Side-chain swaps at the interface of a nanobody and a putative endonuclease

The starting design is a 119-residue nanobody that sits against a putative endonuclease from Thermodesulfobacteriota, with CDR2 along a helix and CDR3 beside a strand. All structures and binding outcomes described here are computed predictions, not measurements.

Target sequence: MKNWQVYLLKCSDNSLYCGVTKDLDNRLSNHNNGTASKYTRSRLPVNIVAVKNDLTKKEAFKLEYQIKKLPAEKKISALKRGNPERGNPKK

Starting nanobody: EVQLVESGGGLVQPGGSLTLSCAASGFTFSANVMAWYRQAPGKKRELVAGITRSAKPYYMDSVKGRFTISRDNAKNSVYLQMNSLRAEDTAVYYCAAHIIQDYDVKDYWGQGTLVTVSS

Folding the sequences together gives this model.
Amino acid sequence: MKNWQVYLLKCSDNSLYCGVTKDLDNRLSNHNNGTASKYTRSRLPVNIVAVKNDLTKKEAFKLEYQIKKLPAEKKISALKRGNPERGNPKK
Amino acid sequence: EVQLVESGGGLVQPGGSLTLSCAASGFTFSANVMAWYRQAPGKKRELVAGITRSAKPYYMDSVKGRFTISRDNAKNSVYLQMNSLRAEDTAVYYCAAHIIQDYDVKDYWGQGTLVTVSS
């Protein structure tokens, strides 16, 4: 099933949080209510700044892992380019 | 063009209630997260409440239990019901849209509506 999403949140300290979910609306609400992650709970509010939709679970967790390792300035562009089966846009 | 127009601000006594409205246009309202922010004199703009595309709300601790955010996708409108108002709720309140285009999010703001809570 391709119902997983990888998302980036901008936190109150301008840092980026990367996560995975099957329900971004629910996950965003949980973050801002302080019930999702210790990292974001101390850095509220958070807002979505990037999303990759229509991933399998495997693709989503792989992409999340890859993005977490990147410097902040590269995370959004990496999410846009991410195709976990391909790794990069290649023609 | 994206437009957000707030209304419903005014002067109210502590413990009172007020309803803010925001009429939105120039984008697909139902496809976007909407939020209310506020800014008191000399302070940073802060999130008050947000509401997801599926109408799931979230609140900052300072307003939880007193404020209720809602949306009406048929009217392209978002609302903030403010109950049990306190002096510290005095601020200019802004409607915000966090619009996702491709993978980027752009933020849009209304002009604001003033709420004054004073005896």

Numbering is sequential along each chain, not by an antibody scheme, and residues belong to the nanobody unless assigned to the target. In CDR2, T52, R53 and S54 surround target D25, contributing packing, a salt bridge and hydrogen bonds. K56 meets target N26, Y58 lies across target L28, S29 and N32, and Y59 has a backbone hydrogen bond with target N33. V33 of CDR1 also touches target L28, while framework residues Y37, L47 and M60 meet target N47, P45 and N32, respectively. In CDR3, H98 rests against target N47, V105 against target V49, and Y103 against target K52 and K80. Each variant is built on and compared with the baseline, the best design so far.

K56R leaves the ranking essentially unchanged. Arginine keeps the positive charge and the contact with target N26, and the hydrogen bond it adds there brings no evident benefit.

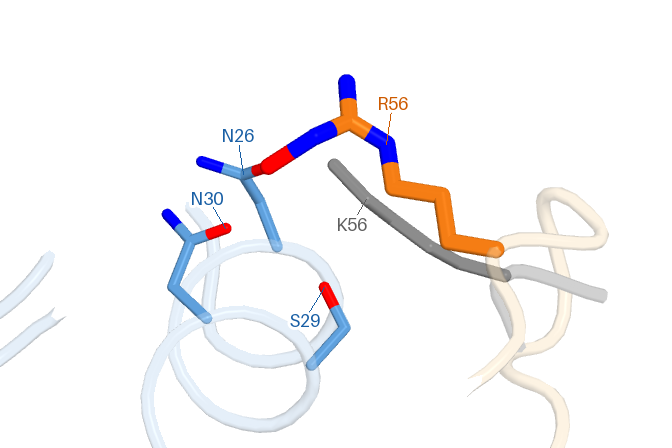
K56R beside target N26, S29 and N30, with the old side chain gray, the new one orange and target residues blue. Dashes in these pictures mark polar contacts in a single prediction; only those that persist from model to model count as bonds in the text.

The predicted effect of Y103V is neutral. Valine still touches target K52 and K80 and gains a backbone hydrogen bond with target V51, while V105 reaches target A50. The aromatic ring appears dispensable in this setting.

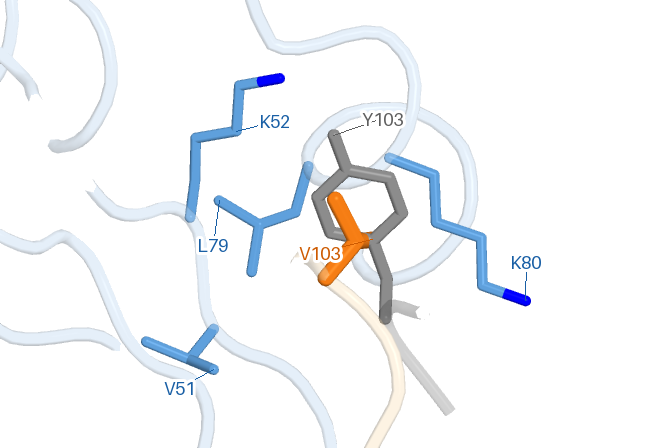
Y103V with target V51, K52, L79 and K80.

With T52Y/V105L, the modelled interface deteriorates sharply. Both swaps enlarge side chains already touching the target, at D25 and V49, and no reliable binding pose emerges. Crowding is plausible but cannot be assigned to either swap.

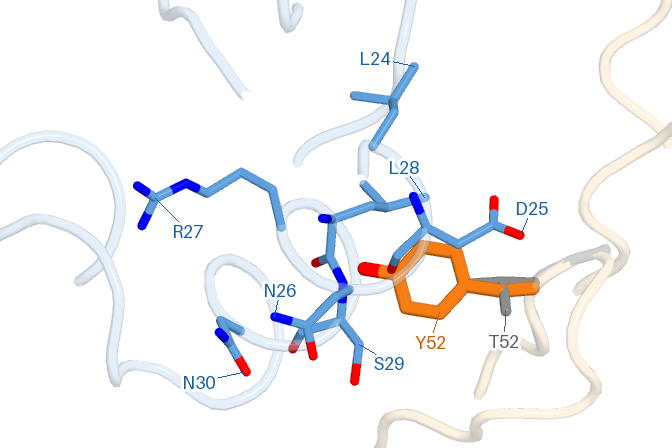
T52Y overlaid on the baseline pose, near target D25, L28 and S29.

Y58K/Q101R ranks far lower, and the nanobody cannot be placed with confidence. Y58 covers part of the target helix whereas Q101 has no steady partner, so losing the ring is the likelier cause, though both swaps also add positive charge.

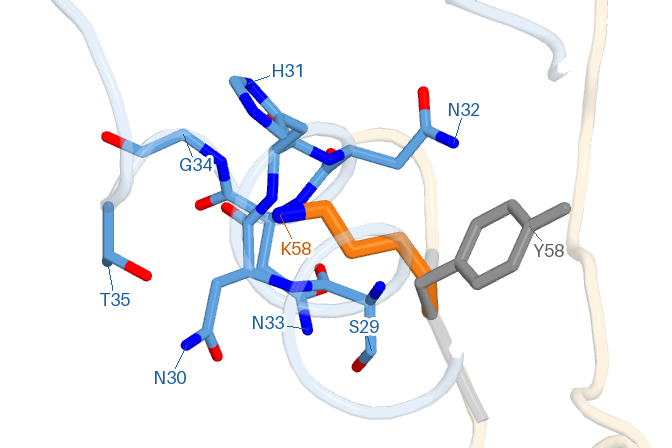
Y58K overlaid on the baseline pose, near target S29, N32 and N33.

For R53G/I100V, the predicted effect is negative. Glycine cannot form the salt bridge to target D25, and valine shortens a side chain that only grazes target I48 and V51. The lost charge pair may matter more, but the resulting pose is too uncertain to tell.

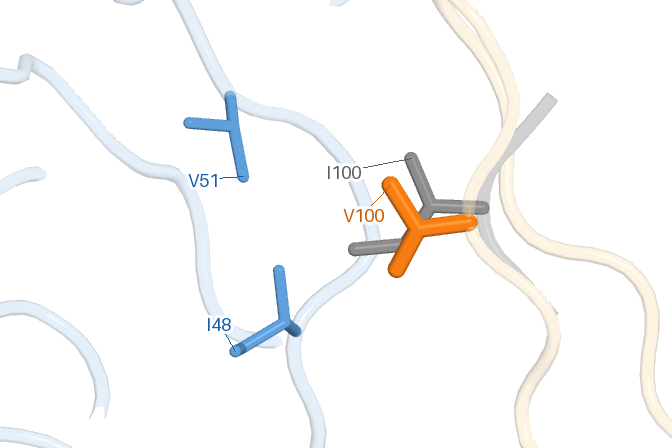
I100V overlaid on the baseline pose, near target I48 and V51.

D104L improves the modelled interface and becomes the baseline. The aspartate only skims target V49 and K80, and leucine lies just as lightly against target V49, A50 and I76. Its neighbours, however, engage more closely: I100 meets target V51, Y103 reaches target L79, and V105 forms a backbone hydrogen bond with target V49. Replacing a charge beside this largely nonpolar patch may let CDR3 settle against the strand.

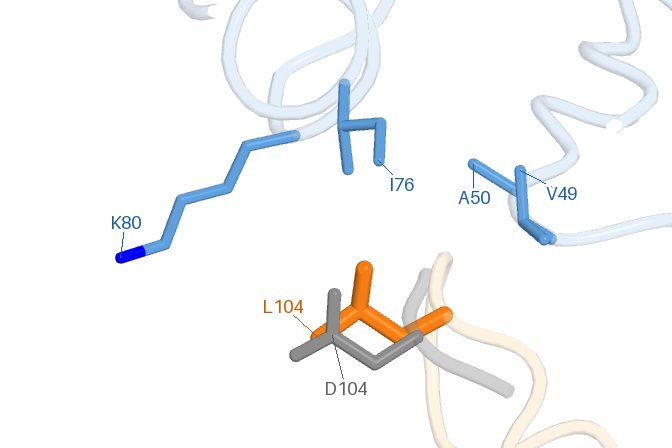
D104L with target V49, A50, I76 and K80.

Y58L/Y59T has a strongly negative predicted effect and yields no dependable pose. In the baseline, Y59 only brushes target N32 and N33, so suspicion falls mainly on position 58, where leucine keeps hydrophobicity but lacks tyrosine's flat ring and hydroxyl.

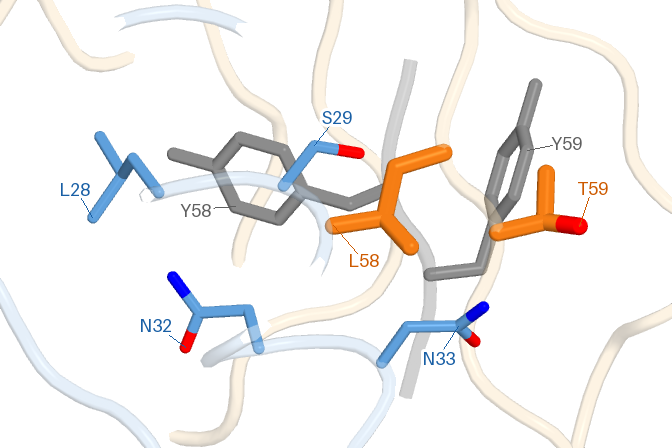
Y58L/Y59T with target L28, S29, N32 and N33.

I100L ranks higher and joins D104L in the baseline. Both isomers rest against target V51, so the contacts do not explain the gain. Moving the branch point away from the backbone may allow a more comfortable fit.

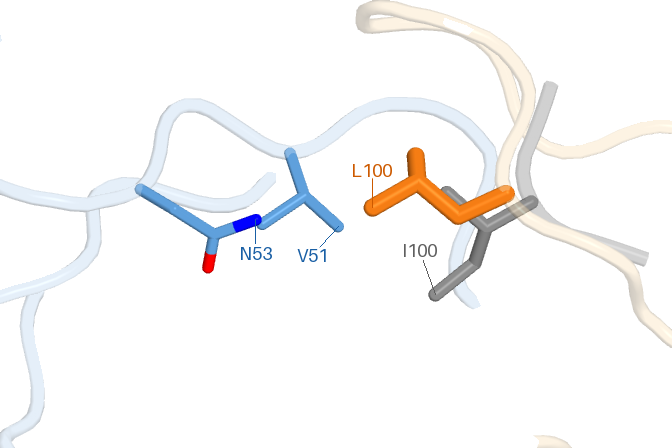
I100L with target V51 and N53.

The modelled interface deteriorates with T52S. Serine still touches target D25, and positions 52, 53 and 54 all gain hydrogen bonds to it, but P57 loses its backbone hydrogen bond to target S29. Threonine's methyl group may help shape the loop along the helix in a way that extra polar contacts cannot replace.

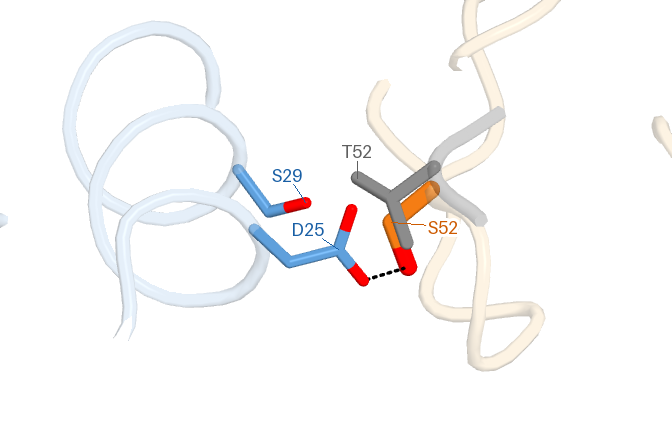
T52S with target D25 and S29.

Y59H/V105M ranks about level with the baseline. Histidine remains marginal, near target N33, while methionine reproduces valine's packing against target I48 and V49 and its backbone bond to the latter. That bond needs no particular side chain, which may explain the tolerance.

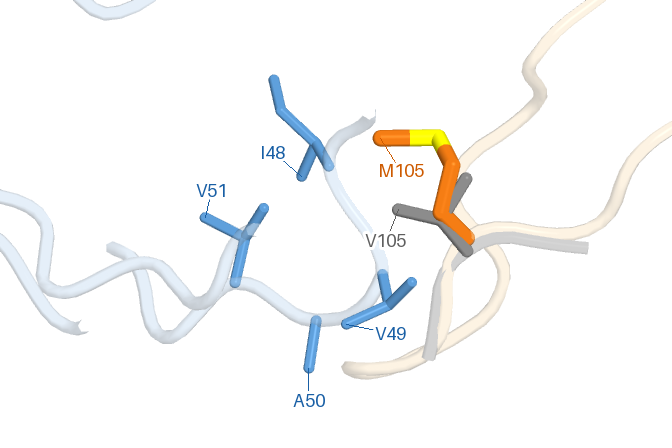
V105M with target I48, V49, A50 and V51.

T52R/Y58L ranks far lower, with no trustworthy placement on the target. A long, charged residue replaces the compact one beside target D25, and the ring over target L28, S29 and N32 disappears. Either change could unseat CDR2.

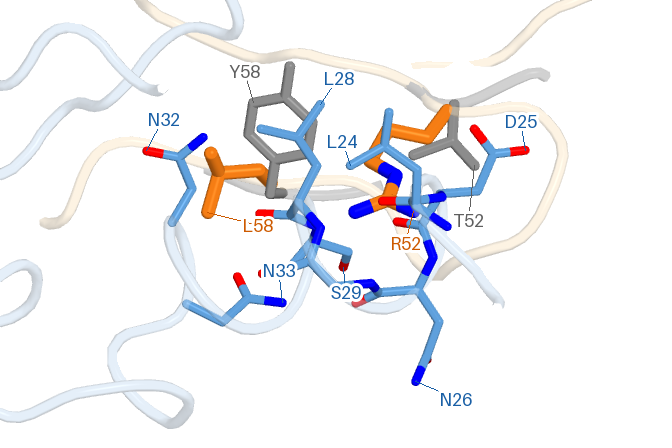
T52R/Y58L overlaid on the baseline pose, near target D25, L28, S29 and N32.

K56G makes no appreciable difference to the ranking. In this baseline, lysine hydrogen-bonds to target N26 and leans on target S29, whereas glycine retains only a glancing contact with the latter. The lysine therefore seems to contribute little overall.

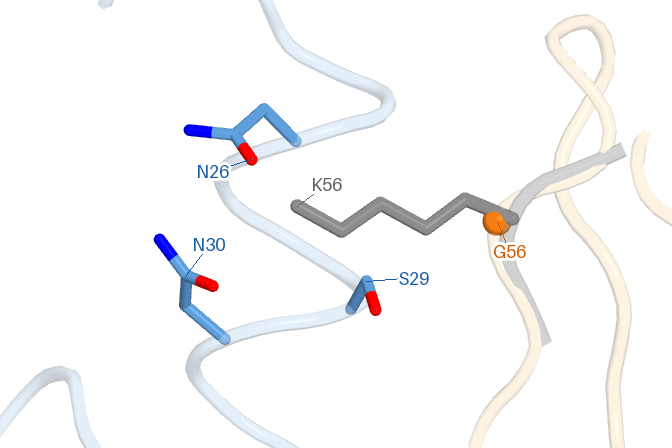
K56G with target N26, S29 and N30.

The predicted effect of K56L/Y59T is positive, and both swaps enter the baseline. Leucine trades the hydrogen bond to target N26 for packing across target D25, N26 and S29, and S54 gains a hydrogen bond to target D25. T59 hardly reaches target N33. Leucine may help by covering the carbon portions of these polar residues, although neither swap is tested alone.

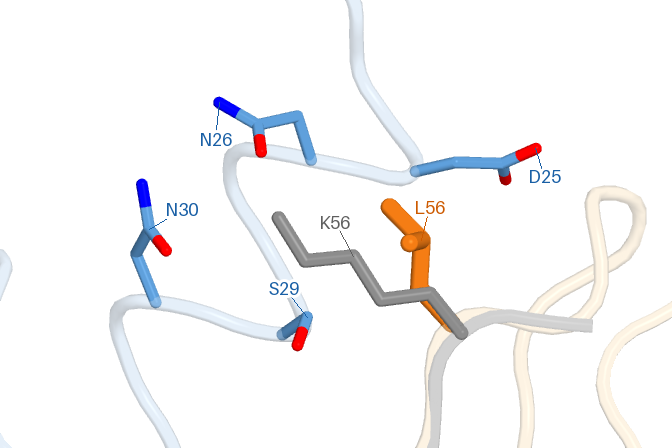
K56L with target D25, N26, S29 and N30.

Y58T/Y103E makes the modelled interface deteriorate severely, leaving no credible pose. Threonine is probably too short to cover the helix as Y58 does, and glutamate puts a charge where Y103 lies against target I76, L79 and K80. The two effects cannot be separated.

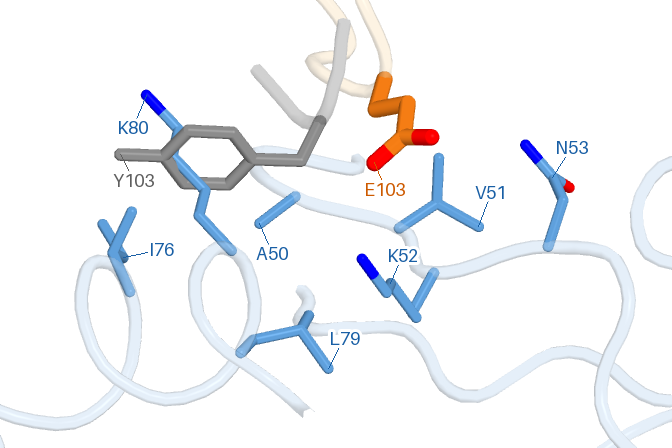
Y103E with target V51, I76, L79 and K80.

T52F ranks far below the baseline. The ring reaches beyond target D25 to target L28 and S29, but V33 loses target L28, and the hydrogen bonds from Y37 to target N47 and from S54 to target D25 disappear. Bulk here seems to displace the nanobody, with effects extending to the framework.

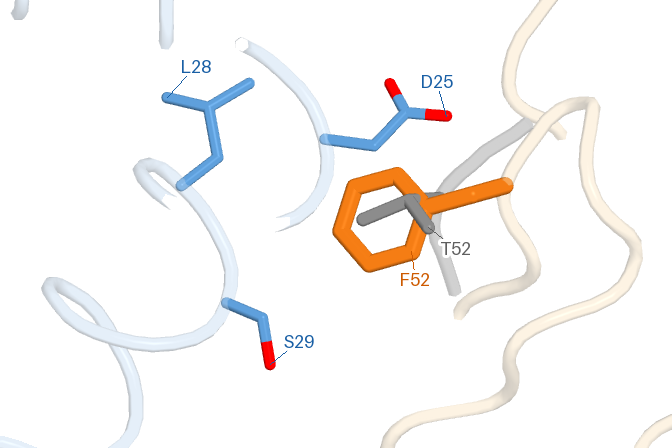
T52F with target D25, L28 and S29.

With P57S, the ranking holds steady. The backbone hydrogen bond to target N33 survives, while that to target S29 is lost, along with the contact between M60 and target N32. This suggests that losing the bond to target S29 does not fully explain the T52S result.

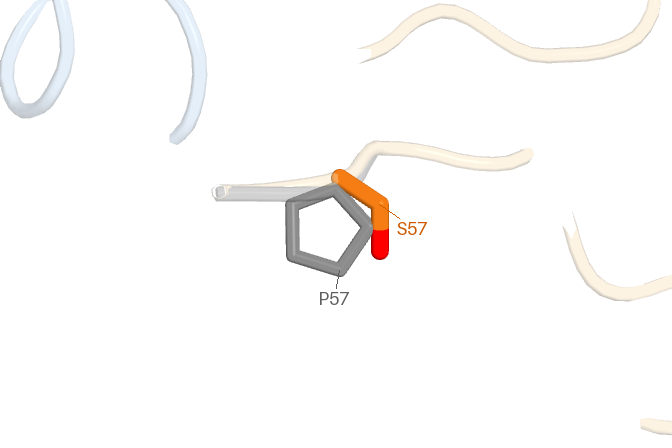
P57S, with no target residue close enough to be drawn.

For L56T/Y58M, the predicted effect is strongly negative. Threonine keeps none of leucine's steady contacts, and methionine holds target N32 but not target L28 or S29. V33 also loses target L28, while R53 loses its packing and S54 its backbone bond with target D25. Together the swaps appear to loosen the whole helix contact.

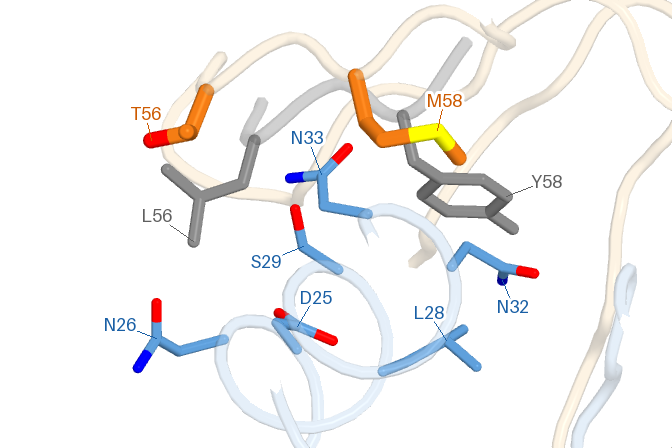
L56T/Y58M with target D25, N26, L28, S29 and N32.

T52R alone causes the modelled interface to deteriorate greatly. Arginine keeps the contact with target D25 and adds a salt bridge, yet S54 loses its hydrogen bonds to that residue and V33 parts from target L28. As with phenylalanine, excess size is the likely problem, and a complementary charge does not compensate.

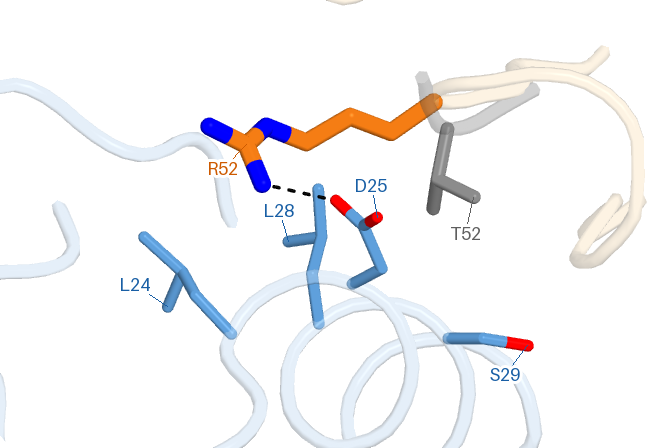
T52R with target L24, D25, L28 and S29.

Y58H/Y103R ranks much lower and gives no reliable pose. Histidine offers the helix a smaller, more polar ring, and arginine brings positive charge near target K80 and the nonpolar target I76 and L79. Either or both could be responsible.

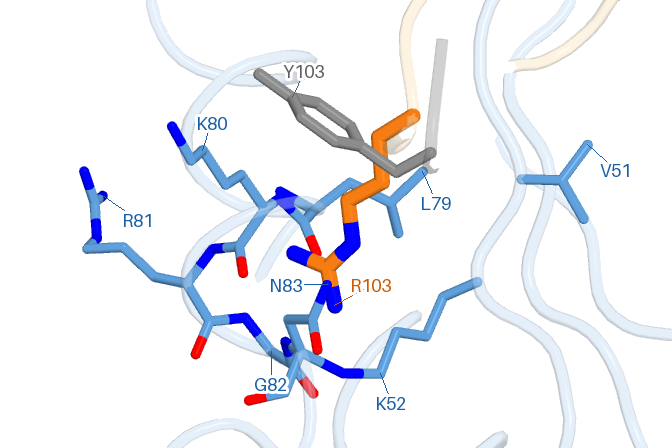
Y103R overlaid on the baseline pose, near target V51, K52, L79 and K80.

The best design overall carries K56L/Y59T/I100L/D104L. It ranks far higher than the start, and its interface is predicted with confidence.

Final nanobody: EVQLVESGGGLVQPGGSLTLSCAASGFTFSANVMAWYRQAPGKKRELVAGITRSALPYTMDSVKGRFTISRDNAKNSVYLQMNSLRAEDTAVYYCAAHILQDYLVKDYWGQGTLVTVSS

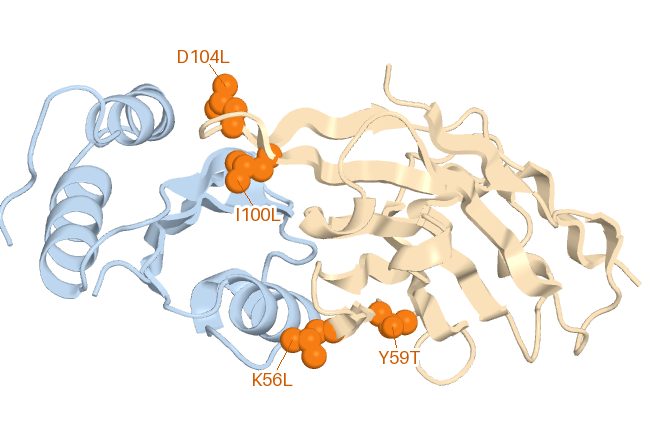
The final complex, with the target pale blue, the nanobody pale orange and side chains that differ from the start shown as orange spheres.

At the target helix, the predictions favor a closely fitted CDR2, with T52, R53 and S54 gathered around target D25. Threonine is preferred at 52, since serine ranks lower and phenylalanine and arginine far lower. R53 is worth keeping for its salt bridge, although it is only replaced alongside another swap. The same caveat applies to Y58, over target L28, S29 and N32, but every variant lacking it ranks far lower. Position 56 needs no charge, and leucine there, paired with T59, does best. Positions 57 and 59 tolerate change, while V33, Y37, L47 and M60 supply supporting contacts whose alternatives are untested.

At the target strand and the nearby helix, the predictions favor a largely nonpolar CDR3 whose backbone pairs with target V49 and V51. Leucine suits positions 100 and 104, tyrosine or valine serves at 103, and valine or methionine at 105. The changes to avoid are bulk at 52, loss of Y58, aspartate at 104 and, less certainly, charge at 103. Added hydrogen bonds or salt bridges bring no predicted gain when the surrounding fit is disturbed.